Biochemist: The target is a peptidase from Pseudomonadota, possibly just one domain, paired with a 63-residue minibinder.

Target: MNDRELIFNDSKGHLVVIMGHVVERLIVYRQLHRQTPESAGVLIGERRGPHLVICDLSEPGLGDIRQRYRVNRKGSHHQSKVENVFIESEGTQQYLGEWHTHPEDIPSPSPTDSNSWVDIIADEPMLMLIVGREDFWLGKKERTKINILEKVEA

Starting binder: MSEALKRLLEAMDNFGGGEYNPFGNPPYSEETEEALREAIAKTKNPKKRKLLEAGLKYHLRQK

Where is the site?

Structural biologist: It centers on the target helix bearing E83, F86 and I87, plus neighboring loops. Every structure and binding effect here is computed, with no binder made or assayed.

Biochemist: What do F15D and G16Y do in binder helix 1?

Structural biologist: The mutant ranks lower than the parent, our best design so far. F15 lies against target V82, E83 and F86, whereas neither new residue holds a contact, and the binder shifts. Losing that aromatic cover may contribute.

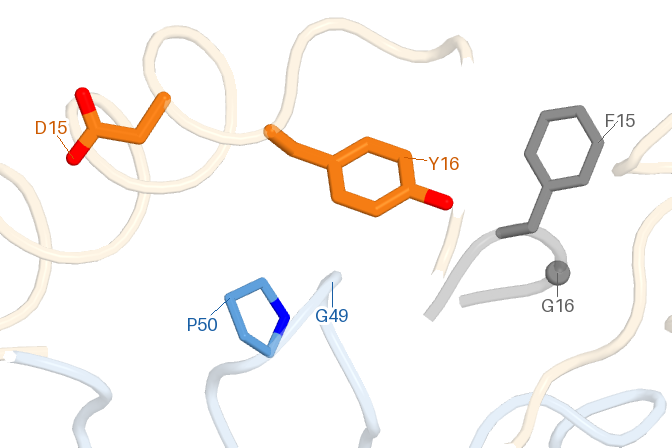
F15D and G16Y near target G49 and P50, with the old binder overlaid on the new pose (old side chains gray, new orange, target blue). Here and below, any dashes link polar atoms that lie close in one sampled model; the discussion ignores those that don't recur across predictions.

Biochemist: And K47R, in helix 3?

Structural biologist: It is predicted to boost binding and becomes the parent. Arginine keeps lysine's salt bridge to target E83 and hydrogen bond to N84, but leaves I87. Its broader charged group may suit that polar pair, though the contacts show no clear gain.

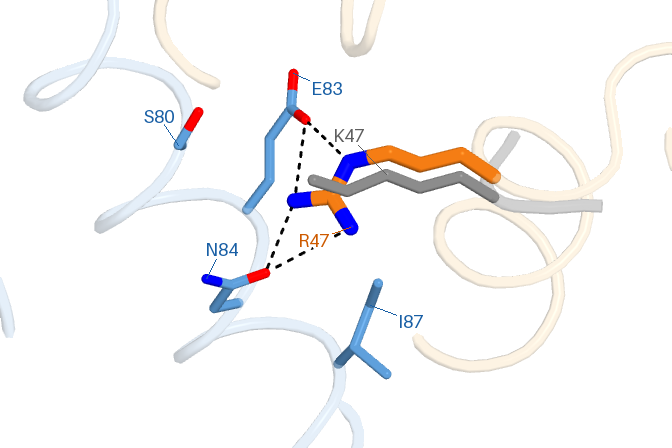
K47R with target S80, E83, N84 and I87.

Biochemist: What about G18A and Y20F in the loop, with K50P and Y58D in helix 3?

Structural biologist: That mutant ranks far lower, with no reliable placement. In the parent, K50 touches target I87, while Y20 and Y58 cover patches around target Y95 and T92. Proline could disrupt the helix, but its effect isn't isolated.

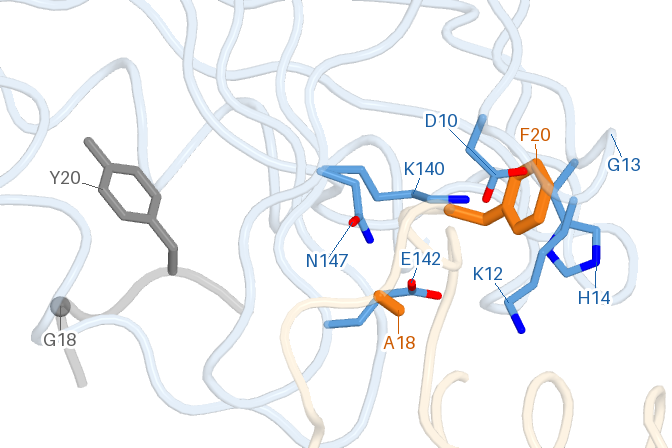
Y20F and G18A overlaid on the parent's pose, with target D10, K12 and H14.

Biochemist: Y20S and N21Y in the loop, plus L51H and R61F in helix 3?

Structural biologist: Binding is far less likely, by the model, and the pose is uncertain. Plausible costs include Y20's broad packing, L51's contact with target I87 and R61's salt bridge to target E90.

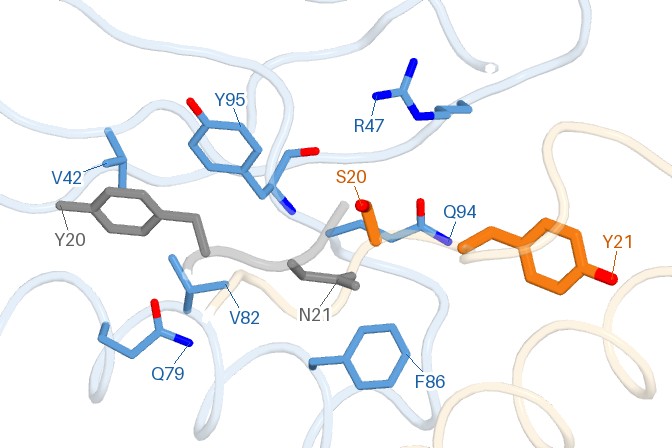
Y20S and N21Y on the parent's pose, with target V42, Q79 and Y95.

Biochemist: How about G16F with L51I?

Structural biologist: The pair underperforms in silico. I51 adds target F86 to leucine's contacts, but G16's backbone hydrogen bond to target E83 disappears, and F16 finds no lasting partner. That loss may outweigh the added packing.

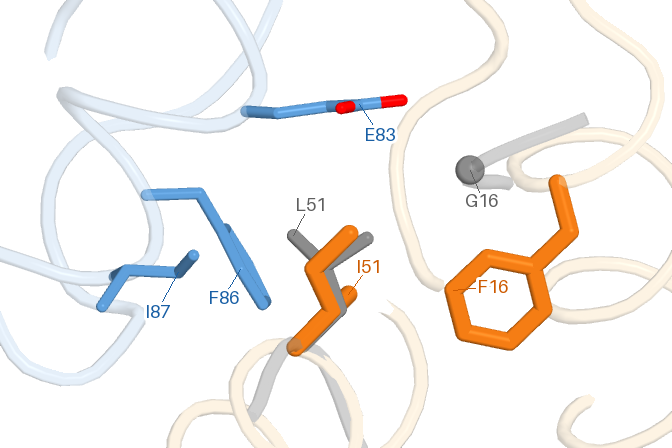
L51I and G16F with target E83, F86 and I87.

Biochemist: And L51I with G17Q in helix 1 and the loop mutations P26Q and N45D?

Structural biologist: This mutant ranks higher, so all four carry forward. I51 again reaches target F86, and Q17 meets target R73 where glycine had no stable contact. Positions 26 and 45 stay off the interface. Hydrogen bonds also rearrange elsewhere, so no single mutation earns the credit.

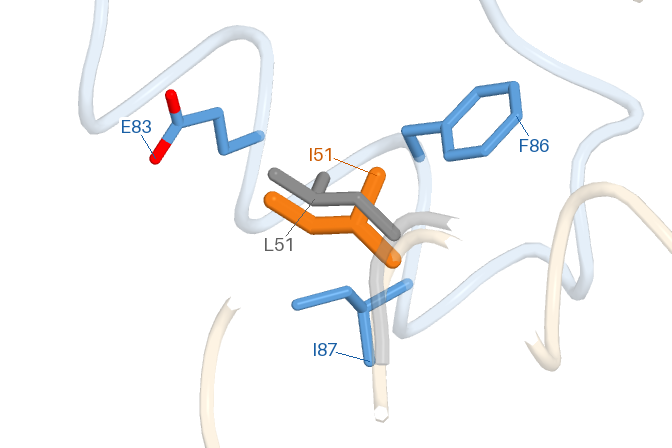
L51I with target E83, F86 and I87.

Biochemist: What happens with G16F and Y20G?

Structural biologist: The result is superior by the score and becomes the parent. Position 16 trades a backbone hydrogen bond to target R73 for packing against E83. Y20 only grazes the target by now, whereas G20's backbone bonds to target R73. Binder Q17 and N21 gain hydrogen bonds to target K74 and Y95, respectively. Glycine may let the loop settle differently, and F16's value seems to depend on its surroundings.

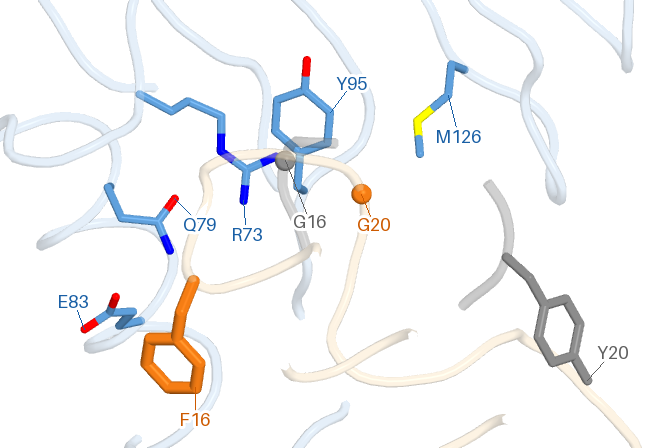
G16F and Y20G with target R73, E83 and Y95, the old binder overlaid on the new pose.

Biochemist: I51K and G55K, both in helix 3?

Structural biologist: They are predicted to diminish binding sharply, leaving no trustworthy pose. I51 packs against target E83, F86 and I87, and G55 skims F86. Long, charged side chains probably fit that largely nonpolar patch poorly.

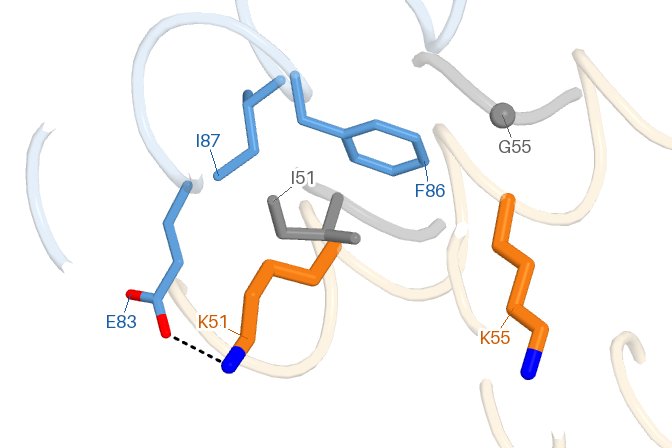
I51K and G55K with target E83, F86 and I87.

Biochemist: What of E19D in the loop, with R47I, G55S and Y58S?

Structural biologist: This mutant is far inferior by the score and cannot be placed confidently. Isoleucine cannot reproduce binder R47's polar bonds to target E83 and N84, a likely cost. E19 and G55 make only glancing contacts in the parent, while Y58 rests on target G91 and T92.

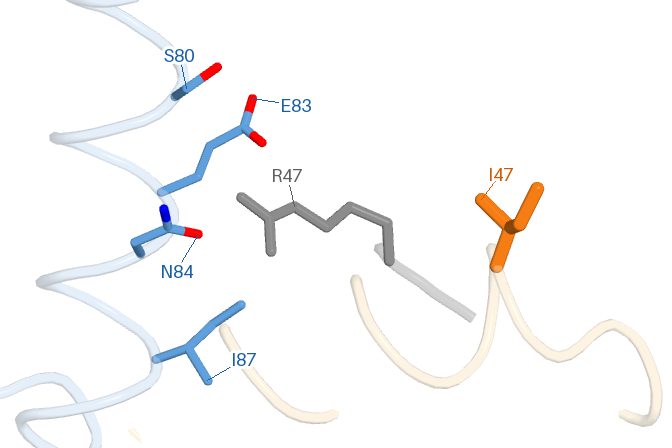
R47I on the parent's pose, with target E83, N84 and I87.

Biochemist: G18K together with I51V?

Structural biologist: They rank much lower. Valine keeps isoleucine's partners, but position 18 drifts from target R73, K74 and Q79 toward A122 and M126. Binder Q17, G20 and N21 each lose a hydrogen bond, suggesting a disturbed loop.

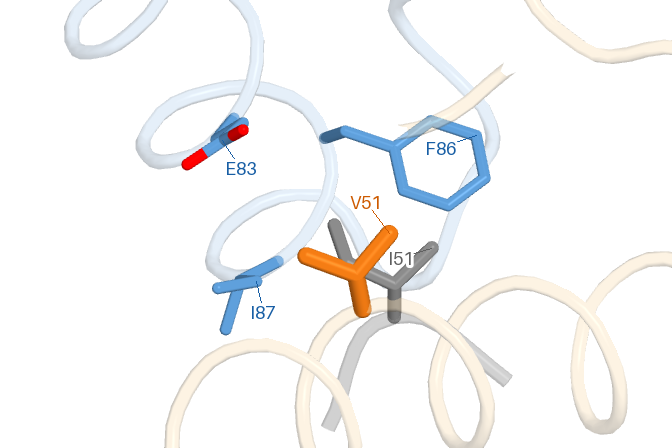
I51V with target E83, F86 and I87.

Biochemist: Y58E alone?

Structural biologist: It ranks about level, and the parent stays. Glutamate still rests on target G91 and T92, so the ring appears dispensable.

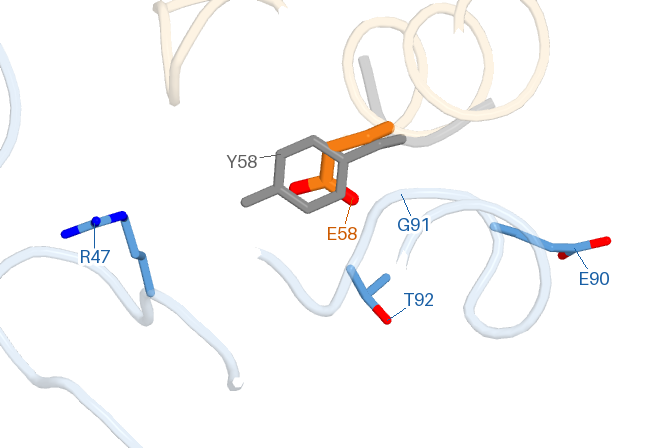
Y58E with target R47, E90, G91 and T92.

Biochemist: I51Q with A54E, one helical turn along?

Structural biologist: By the model, this mutant is much less likely to bind, and its position is unresolved. I51 and A54 both touch target F86, and A54 also meets target E90. The mutations probably put polar groups against a ring and one acid beside another.

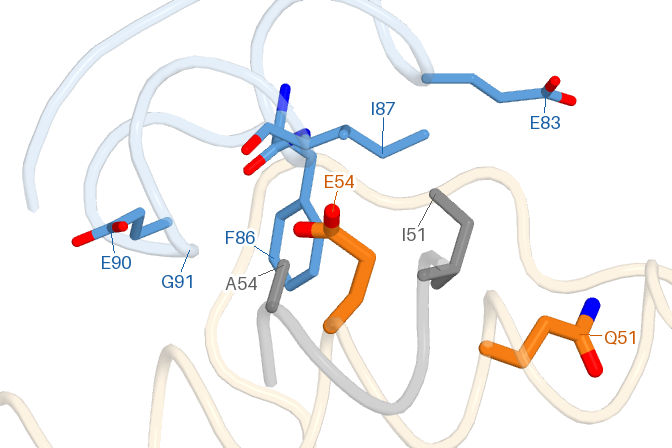
I51Q and A54E on the parent's pose, with target F86, I87 and E90.

Biochemist: What does G18F do by itself?

Structural biologist: It underperforms badly in silico. F18 merely brushes target Y95, while the binder loses hydrogen bonds to target K74 and R73 and F15's packing on target E83. Glycine itself makes little contact, so its small size or backbone freedom probably supports the loop's shape.

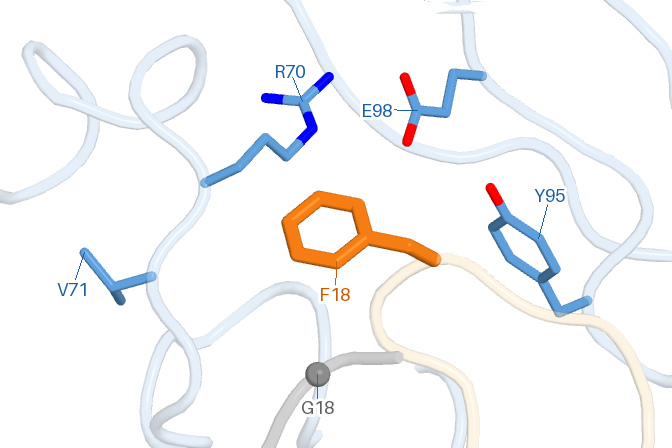
G18F with target R70, V71, Y95 and E98, the old binder overlaid on the new pose.

Biochemist: And Q17S?

Structural biologist: Predicted binding is essentially unchanged, and Q17 stays. Serine gives up the hydrogen bond to target K74, which suggests that bond alone matters little.

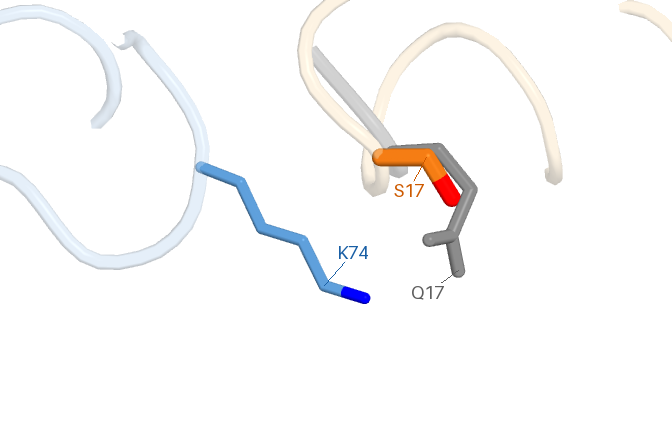
Q17S with target K74.

Biochemist: F15Y and N21Q, with K50R and K57S in helix 3?

Structural biologist: The mutant ranks far lower. Y15 gains a hydrogen bond to target Y95's backbone, while position 21 abandons target Q94, Y95 and E124 for I121 and A122. Tyrosine may be displacing the loop. R50 still touches target I87, but S57 loses the salt bridge to target E90, another possible cost.

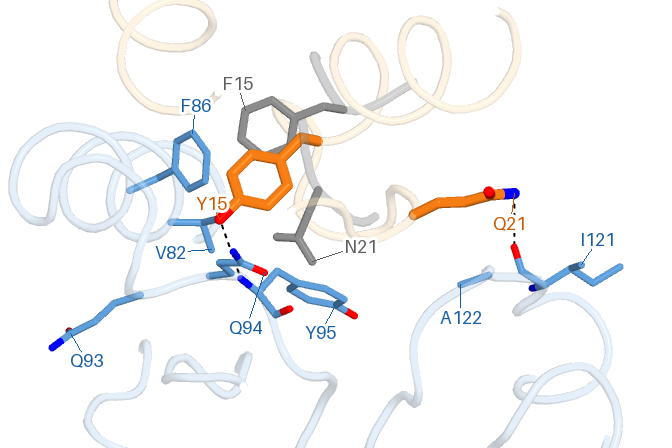
F15Y and N21Q with target F86, Q94, Y95 and I121.

Biochemist: F15I, A54Q, Y58F and R61E?

Structural biologist: Together they are predicted to diminish binding greatly, with no dependable pose. F15's ring on target V82 is removed, position 54 grows beside target F86, and R61's attraction to target E90 could become repulsion. Their effects can't be separated.

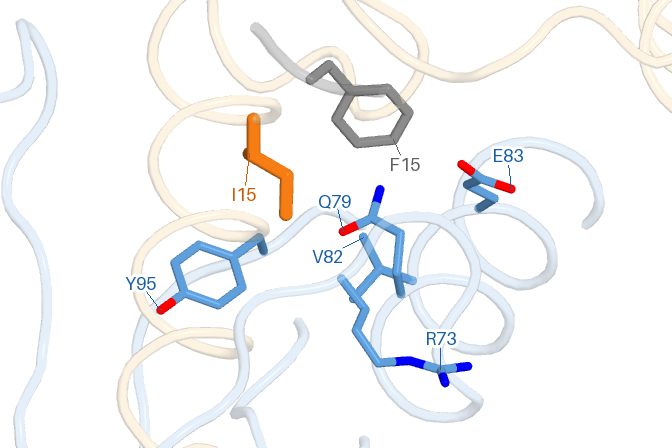
F15I with target Q79, V82 and E83.

Biochemist: Which design is best overall?

Structural biologist: The one carrying G16F, G17Q, Y20G, P26Q, N45D, K47R and L51I. It ranks far above the start, with a confidently predicted interface.

Its sequence: MSEALKRLLEAMDNFFQGEGNPFGNQPYSEETEEALREAIAKTKDPRKRKILEAGLKYHLRQK

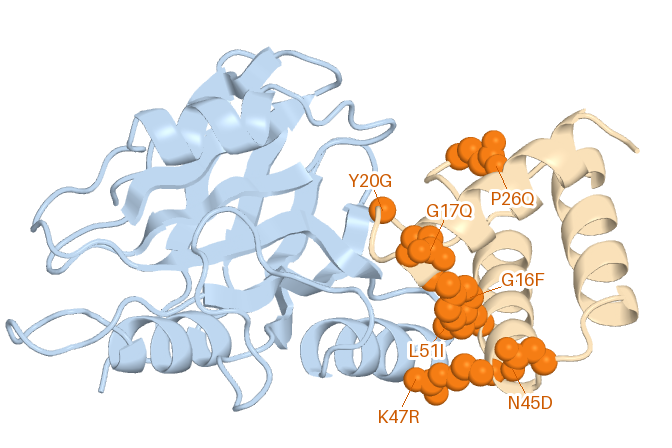
The final complex, with the target pale blue, the binder pale orange and side chains changed from the start as orange spheres.

Biochemist: So what does this target want from a binder?

Structural biologist: The predictions favor nonpolar packing around target V82, F86 and I87, supplied by binder F15, P22, F23, I51 and a small A54. Positive side chains flank it, with binder R47 pairing with target E83, and binder K57 and R61 with target E90. In the binder's loop, they favor glycine at 18, glycine at 20 together with F16, and N21 bonding to target Q94, Y95 and E124. Positions 17 and 58 look more tolerant.

They argue against bulk at 18. Less certainly, since these mutations come in groups, they also disfavor polar or charged residues at 51, larger ones at 54 and 55, and removing the positive charges that face the target's glutamates.